Designing a nanobody against a DUF424 protein

How does a binder hold a surface that is partly oily and partly charged? This site, on a DUF424-containing protein from a mine drainage metagenome, mixes hydrophobic side chains with acids, bases and exposed backbone. Covering the oily parts can pay, but any polar group buried along the way needs a partner to replace its water.

The target sequence: MAPDPVEPDLGYVMRVHRVRAEFLVAACDAELLGRDLPVGTAGRTVKVTPEFYGERRVTRDELLWALQRATIANLLGARTLRLAQEGGFVDPTDAGDLGGVPHAEIFAMLG

The starting nanobody: EVQLQASGGGLVQAGGSLRLSCAASGSILGILIWAWYRQSPGKERELVAKSNGGGTYYADSVKGRFTISNDAAKNTVDLQMNSLKPEDTAVYYCNALSLLVEDGELTAASVWGQGTQVTVSS

Modelled complex:
């Protein structure tokens, strides 16, 4: 039985990285933390870590608010991408994948 | 480890052109932002141009004369500089905001090249 849409949506983690003038929001489906994802063809992997994607669970409203302020967003996981799509931040046809997991990078327009 | 190697500088007369290039090497998953900065003696380093996945920015002093472009397959960025003026004389630095994979972990880091001298004579 699917929950009512008013249920808490703590299925996300998020971390904000400030690198010079950039406000990078890294967010992913919380259950992805700790997973090793293959990258490239040489057997390399990348681990989904809290150091990059965050450890604290956030609500959908918190994540959407952060995305409105982001200059760059790095989003990983089907749930996270669906939320960003619903918020108008990502076109579904522009989503890619990282090691078989839906992934997107979003850039604010440069003026 | 990631390194940026800039090239293409030199001496040119006013009104001339130069093309700077910068190549990234190392454990890069992707480059989020390319930028060119310049620094004249006694002044702060200033942003000249930057490029991300959907757009470009130029400082007012170079708009219309300089063009930034990149090649994602080669991990390179270029700065085409036309109609050069003596005021463009500076050391030019490329910079990349990169996603890196180090010890299997993603990080975001700002990485700098060593600089290349551009001298515009009158």
């Amino acid at each position: 039985m699917a929950p009512d849409p008013v249920e808490p949506d703590l299925g996300y983690v998020m971390r904000v990285h400030r690198v010079r003038a950039e406000f990078l929001v890294a967010a992913c489906d919380a259950e992805l933390l700790g997973r090793d994802l293959p990258v490239g063809t040489a057997g390399r992997t990348v681990k989904v870590t809290p150091e990059f994607y965050g450890e604290r669970r956030v609500t959908r409203d918190e994540l959407l608010w952060a995305l409105q302020r982001a200059t760059i967003a790095n989003l990983l996981g089907a749930r996270t991408l669906r939320l960003a799509q619903e918020g108008g931040f990502v076109d579904p046809t522009d989503a890619g994948d990282l090691g078989g997991v839906p992934h997107a990078e979003i850039f604010a327009m440069l003026g | 480890e990631v390194q940026l190697q800039a090239s293409g500088g030199g001496l040119v007369q006013a009104g001339g052109s130069l093309r700077l290039s910068c190549a990234a090497s190392g454990s890069i998953l992707g480059i989020l932002i390319w930028a060119w900065y310049r620094q004249s003696p006694g002044k702060e380093r200033e942003l000249v141009a930057k490029s991300n996945g959907g757009g470009t920015y130029y400082a007012d002093s170079v708009k219309g004369r300089f063009t930034i472009s990149n090649d994602a397959a080669k991990n390179t960025v270029d700065l085409q500089m036309n109609s050069l003026k003596p005021e463009d004389t500076a050391v030019y630095y490329c910079n990349a905001l990169s996603l890196l994979v180090e010890d299997g972990e993603l990080t975001a880091a700002s990485v700098w090249g060593q600089g290349t001298q551009v001298t515009v004579s009158s």

Numbering runs sequentially along each chain, without an antibody scheme, and CDR1 to CDR3 are the nanobody's binding loops. Every structure, and the effect of every sequence change, comes from computer prediction rather than measurement. All replacements are in the binder, and each design is made from, and compared with, the best design so far.

1. Q: What happens with L to F at position 106 and S to P at position 110, both in CDR3? A: The design scores far below the start, which we keep. F106 retains the leucine's contacts with target V46, F52 and Y53 and adds L98. P110 rests on target V19, where serine only grazed V19 and R20. These contacts do not explain the drop, though proline may restrict the loop's backbone.

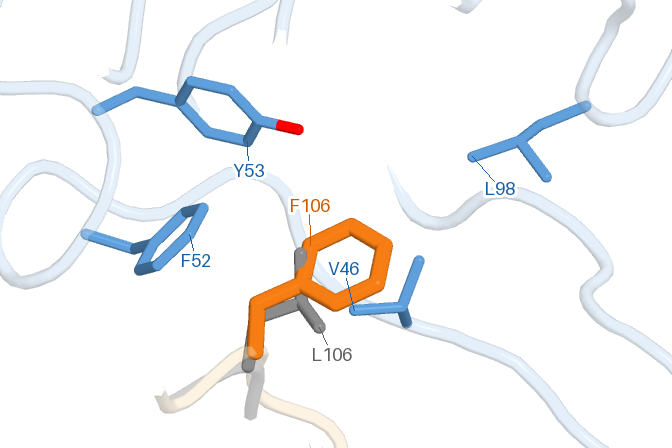
L to F at position 106 beside target V46, F52, Y53 and L98, with the old side chain gray, the new one orange and the target's residues blue. Throughout, dashed lines are the polar contacts of just the one model drawn; the discussion ignores those that don't recur across predictions.

2. Q: What about G to P at position 53 in CDR2, with A to V at position 108 in CDR3? A: The predicted effect is positive, making this the best design so far. P53 lies against target F107, which glycine hardly reached. V108 turns alanine's faint contacts into packing with target H17, V19 and F52. Both plausibly fill space beside hydrophobic groups, but we cannot divide the credit.

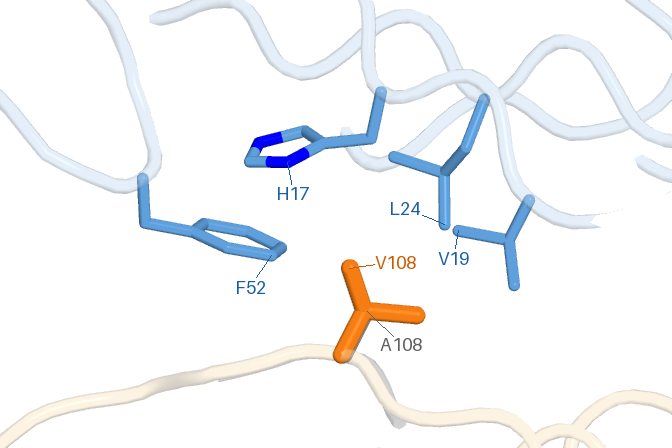
A to V at position 108, with target H17, V19, L24 and F52.

3. Q: How do G to Y at position 55 in CDR2 and L to F at position 97 in CDR3 fare? A: They are expected to reduce affinity, and we leave them behind. Y55 covers target L110 and G111, where glycine only brushed L110. F97 adds target L24 and I72 to the leucine's V19 and E22. Meanwhile binder N52 loses target L110, so the tyrosine may be displacing a neighbor.

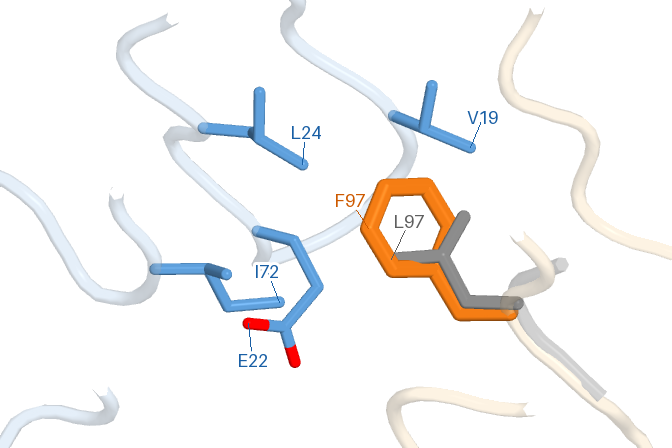
L to F at position 97, with target V19, E22, L24 and I72.

4. Q: What does V to I at position 101 in CDR3 do? A: The prediction is essentially unchanged, so valine stays. Isoleucine keeps target V46 and reaches R44, and binder G54 gains a backbone hydrogen bond with target L110. New contacts need not bring a predicted benefit.

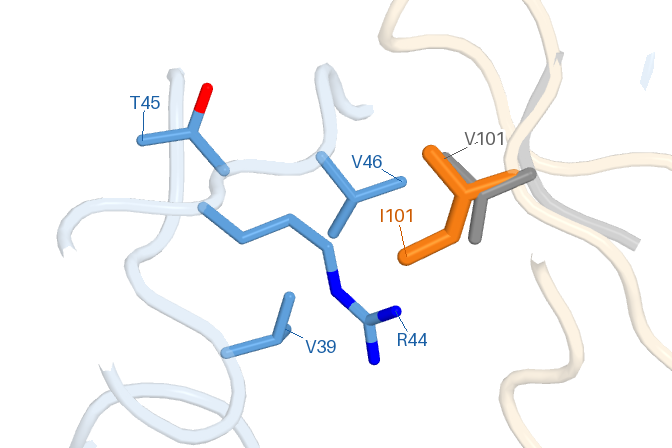
V to I at position 101, with target V39, R44, T45 and V46.

5. Q: What follows from G to D at position 55, T to V at position 56, L to R at position 99 and S to Y at position 110? A: The predicted effect is strongly negative, and none is kept. No reliable binding arrangement emerges, so the new contacts are unknown. Previously, binder 55 and 56 skimmed target L110, S110 met target R20, and L99 met target F52. Putting a charge at that last, hydrophobic contact is one possible cost.

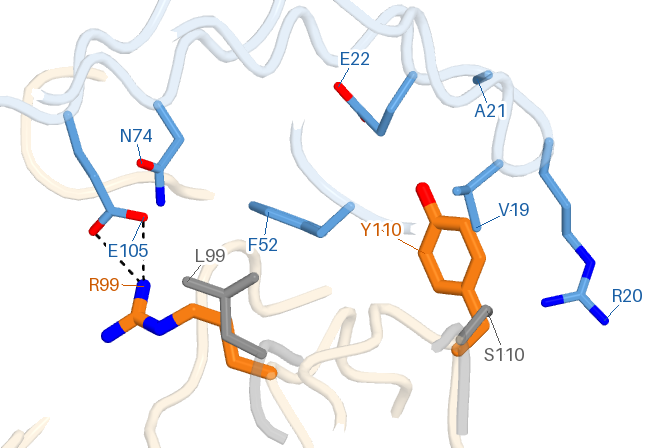
S to Y at position 110 and L to R at position 99, with target V19, R20, E22, F52 and E105.

6. Q: And L to F at position 32 in CDR1, with S to H at position 110? A: This pair scores far below the best design so far and is dropped. H110 meets target R20, as serine did. F32 keeps target I72 but trades F107 for L24 and F52. Binder V101, G104 and E105 lose their hold on target V46, K47 and T49, including a backbone hydrogen bond. Perhaps the larger ring pushes CDR3 aside.

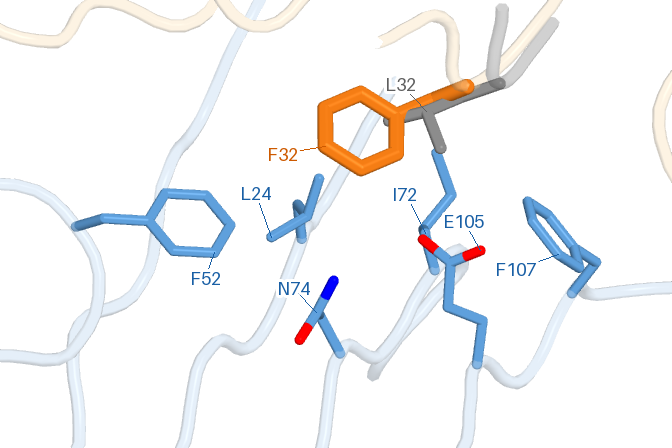
L to F at position 32, with target L24, F52, I72 and F107.

7. Q: Suppose we make L to S at position 32 and L to M at position 99? A: A large loss of affinity is predicted, so both leucines remain. S32 keeps target F107 but lets go of I72. M99 extends from target F52 to L24, N74 and E105. Binder L97 loses target E22, while binder E105 escapes a like charge, target E51. Lost hydrophobic cover at 32 may outweigh the gains.

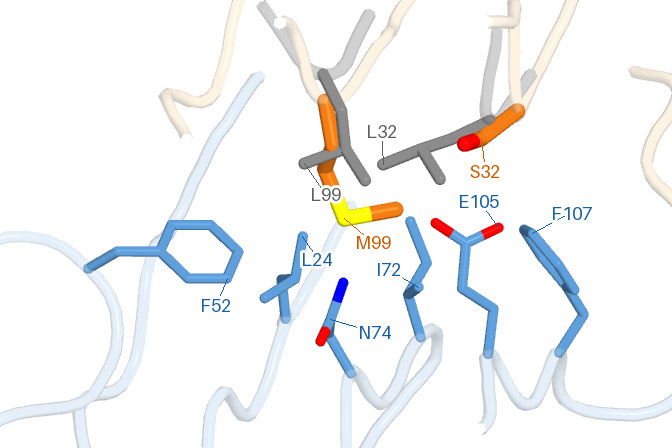
L to M at position 99 and L to S at position 32, with target L24, F52, I72, E105 and F107.

8. Q: What of L to R at position 32, K to E at position 50, G to F at position 54 and L to F at position 99? A: The design scores far lower and is set aside. Its placement on the target is uncertain. Binder K50, in CDR2, had formed a salt bridge with target E22, so glutamate there would probably be repelled. The leucines' contacts with target I72, F107 and F52 are also at stake, so no single cause stands out.

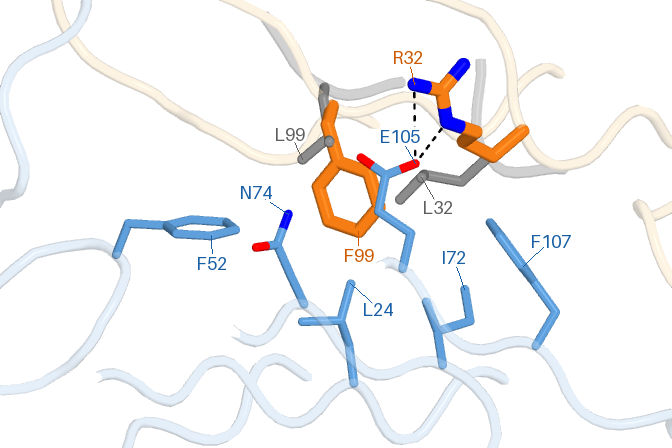
L to F at position 99 and L to R at position 32, with target L24, F52, I72 and F107.

9. Q: How about I to R at position 28, I to S at position 33, N to F at position 95 and L to I at position 99? A: Predicted affinity falls sharply, and we keep none. The complex cannot be modelled with confidence. Binder I28 had no steady partner and N95 only grazed target R20, but I33 rested on target E22 and I72, and L99 on F52. Shrinking I33 could leave a gap, though that remains a guess.

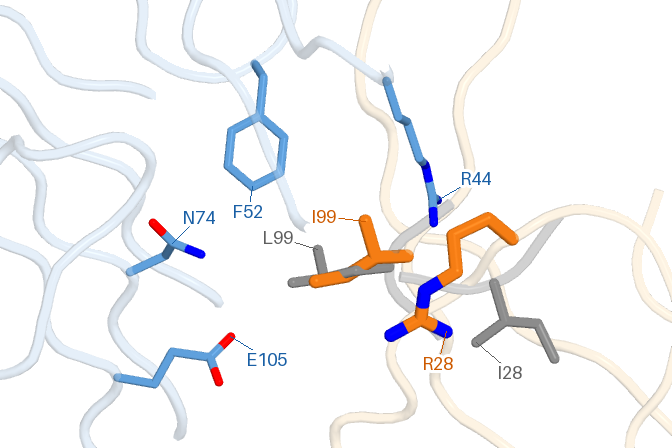
L to I at position 99 and I to R at position 28, overlaid on the earlier design's pose, with target R44, F52, N74 and E105.

10. Q: What does G to R at position 54 in CDR2 do? A: It is expected to enhance affinity and gives a new best design so far. Glycine only skimmed the target from F107 to L110. Arginine lies along F107, A108 and M109 and hydrogen-bonds to the F107 backbone, while binder N52 gains a bond to the target's A108 backbone. This lone replacement earns the credit, probably because its long stem packs while its tip satisfies exposed backbone.

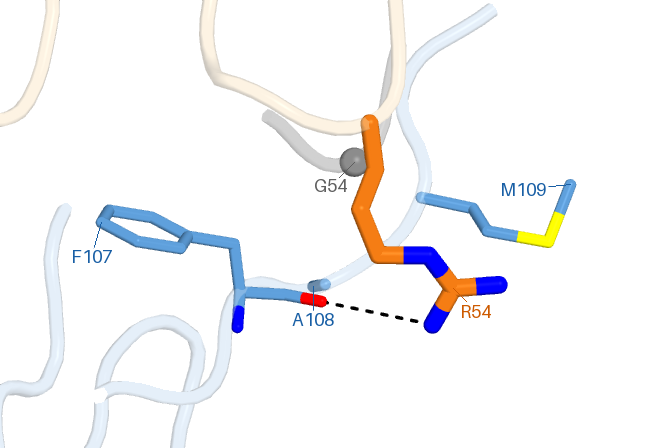
G to R at position 54, with target F107, A108 and M109.

11. Q: What about Y to N at position 57 in CDR2? A: The design scores about level with its parent, and tyrosine stays. The ring only brushed target L110, and asparagine brushes L110 and G111. The ring apparently contributes little in this design.

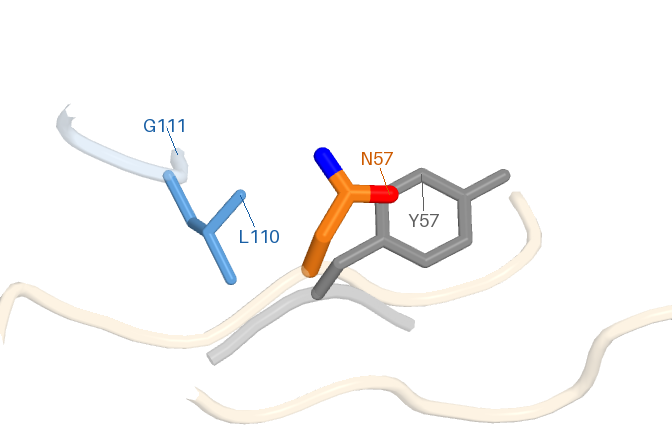
Y to N at position 57, with target L110 and G111.

12. Q: And T to S at position 56, next door? A: The predicted effect is neutral, so we retain threonine. Both side chains make only glancing contact with target L110 and G111, suggesting that the methyl group buries little.

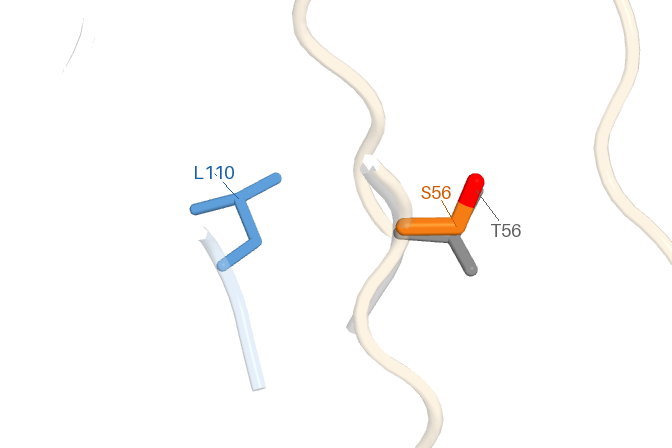
T to S at position 56, with target L110.

13. Q: What comes of L to K at position 32, I to L at position 33, L to Y at position 97 and S to L at position 110? A: Together they are expected to reduce affinity greatly, and all are discarded. K32 forms a salt bridge with target E105 but loses I72. Y97 also bonds to target E105, leaving V19 and E22 for L24, I72 and F107. L33 adds target F107, and binder L110 settles on target V19. The new polar bonds may not repay the cost of stripping water from these groups.

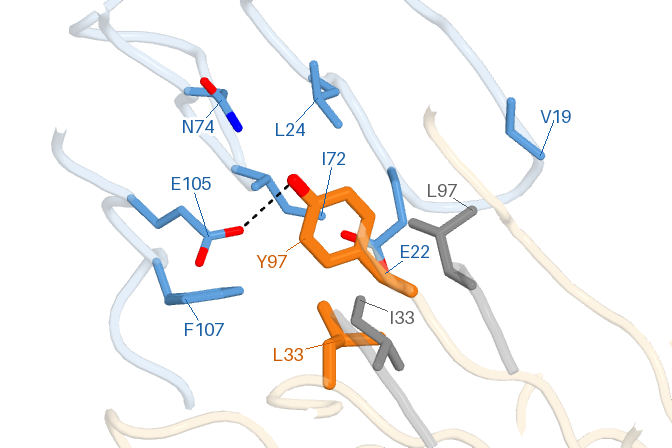
L to Y at position 97 and I to L at position 33, with target V19, E22, L24, I72, E105 and F107.

14. Q: What if we make L to F at position 32, P to F at position 53, R to W at position 54 and L to I at position 106? A: The result scores far below the best design so far, which stands. No dependable complex is predicted. Binder L32, P53 and R54 all met target F107, so three large rings may crowd it, and arginine's backbone bond is put at risk. The part played by 106, previously against target V46, F52 and Y53, is unclear.

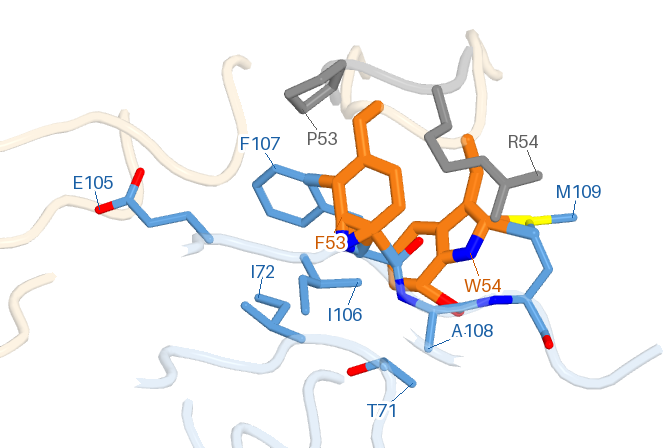
R to W at position 54 and P to F at position 53, with target I72, F107, A108 and M109.

15. Q: What does T to K at position 56 do? A: Expected affinity hardly moves, and lysine is not adopted. Like threonine, it only skirts target L110 and G111. Tolerance of both serine and lysine suggests a position largely facing solvent.

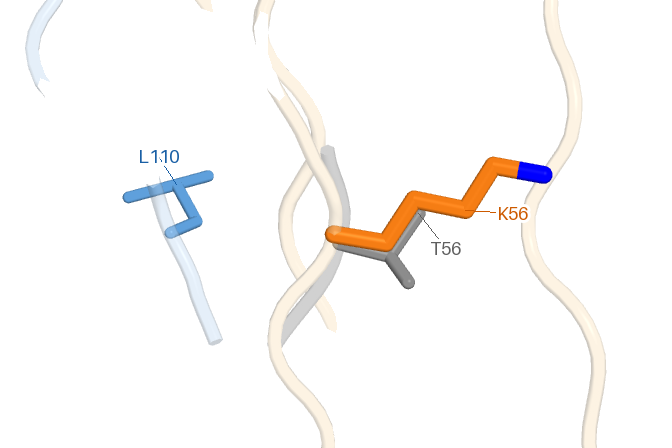
T to K at position 56, with target L110.

16. Q: How do K to L at position 50, P to V at position 53, L to D at position 106 and S to Y at position 110 fare? A: Their predicted effect is strongly negative, so none carries forward. The binder has no trustworthy placement. L50 cannot make lysine's salt bridge with target E22, and D106 would bring a charge to the hydrophobic pocket of target V46, F52 and Y53. Either could hurt, as could the other two replacements.

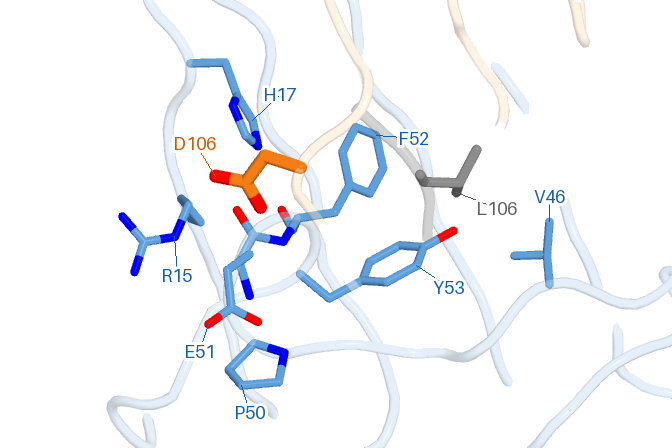
L to D at position 106, overlaid on the earlier design's pose, with target V46, E51, F52 and Y53.

17. Q: What about L to F at position 29 and G to S at position 30 in CDR1, with T to S at position 56 and S to D at position 110? A: The design scores above the best design so far and takes its place. F29 extends from target V39 to L98 and H103. S30 hydrogen-bonds to target E105, where glycine had no steady contact. D110 turns faint contacts into packing with target V19 and a salt bridge with R20. That arginine also gains a bond from binder N95, though it loses binder W112. S56 stays peripheral and was neutral alone, so the gain probably lies among the other three.

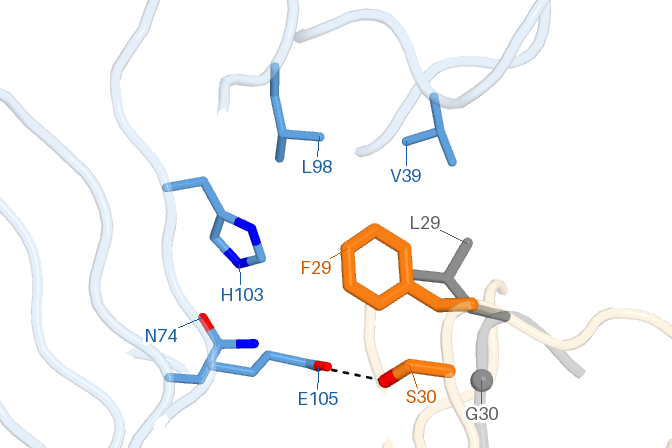
L to F at position 29 and G to S at position 30, with target V39, L98, H103 and E105.

18. Q: What happens with L to F at position 97 and L to I at position 106? A: The predicted effect is negligible, and the leucines stay. F97 again adds target L24 and I72, while I106 keeps target V46 and F52 but loses Y53. The two may cancel, or both may matter little. This hints, without proof, that Y55 caused the loss in design 3.

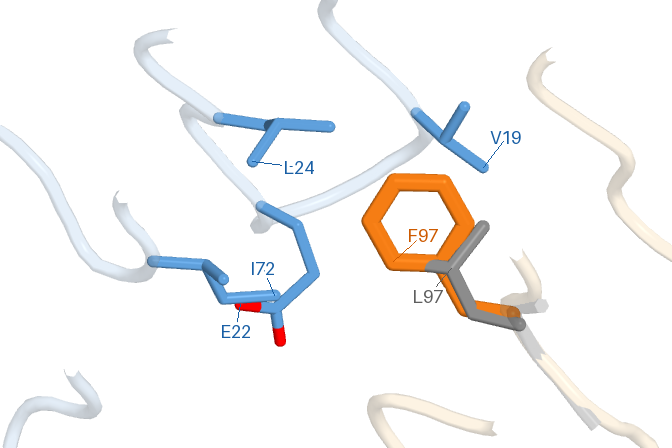
L to F at position 97, with target V19, E22, L24 and I72.

19. Q: What of N to M at position 52 and D to W at position 110? A: They are expected to reduce affinity and are not kept. N52 touched target F107 and L110 and bonded to the A108 backbone, whereas methionine finds no steady partner. W110 lies against target V19 and R20 and bonds to the V19 backbone, but gives up the salt bridge. Binder K50 and Y57 lose packing too. Matched polar groups seem more useful here than bulk.

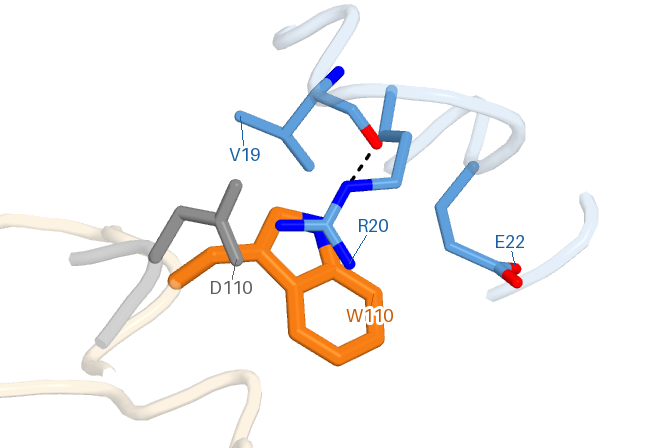
D to W at position 110, with target V19, R20 and E22.

The overall best is design 17, which scores far above the start and has a confidently predicted interface. It carries F29, S30, P53, R54, S56, V108 and D110.

Its sequence: EVQLQASGGGLVQAGGSLRLSCAASGSIFSILIWAWYRQSPGKERELVAKSNPRGSYYADSVKGRFTISNDAAKNTVDLQMNSLKPEDTAVYYCNALSLLVEDGELTVADVWGQGTQVTVSS

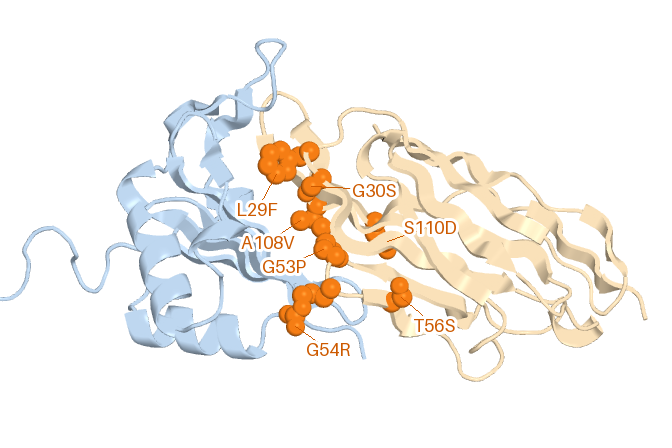
The final complex, with the target pale blue, the binder pale orange and the side chains that differ from the start as orange spheres.

What, then, does this target want? The predictions favor moderately sized hydrophobic side chains in the middle of the interface: binder L32 and I33 on target I72, P53 on F107, L97 on V19, and L99, L106 and V108 around F52. A ring at binder 29 fits against target V39, L98 and H103.

Around these, they favor matched polar partners: binder K50 for target E22, D110 and N95 for R20, and S30 for E105. Exposed target backbone is met by binder R54 at F107, N52 at A108 and G104 at K47. Of these, only R54 shows its benefit in isolation. Binder positions 56, 57 and 101 tolerate the replacements tried.

The predictions disfavor designs that put charges at hydrophobic contacts, remove the salt bridges or crowd target F107 with rings. Every design replacing binder L32 or L99 scores far lower, though always with other replacements present. Above all, extra contacts do not by themselves mean higher predicted affinity.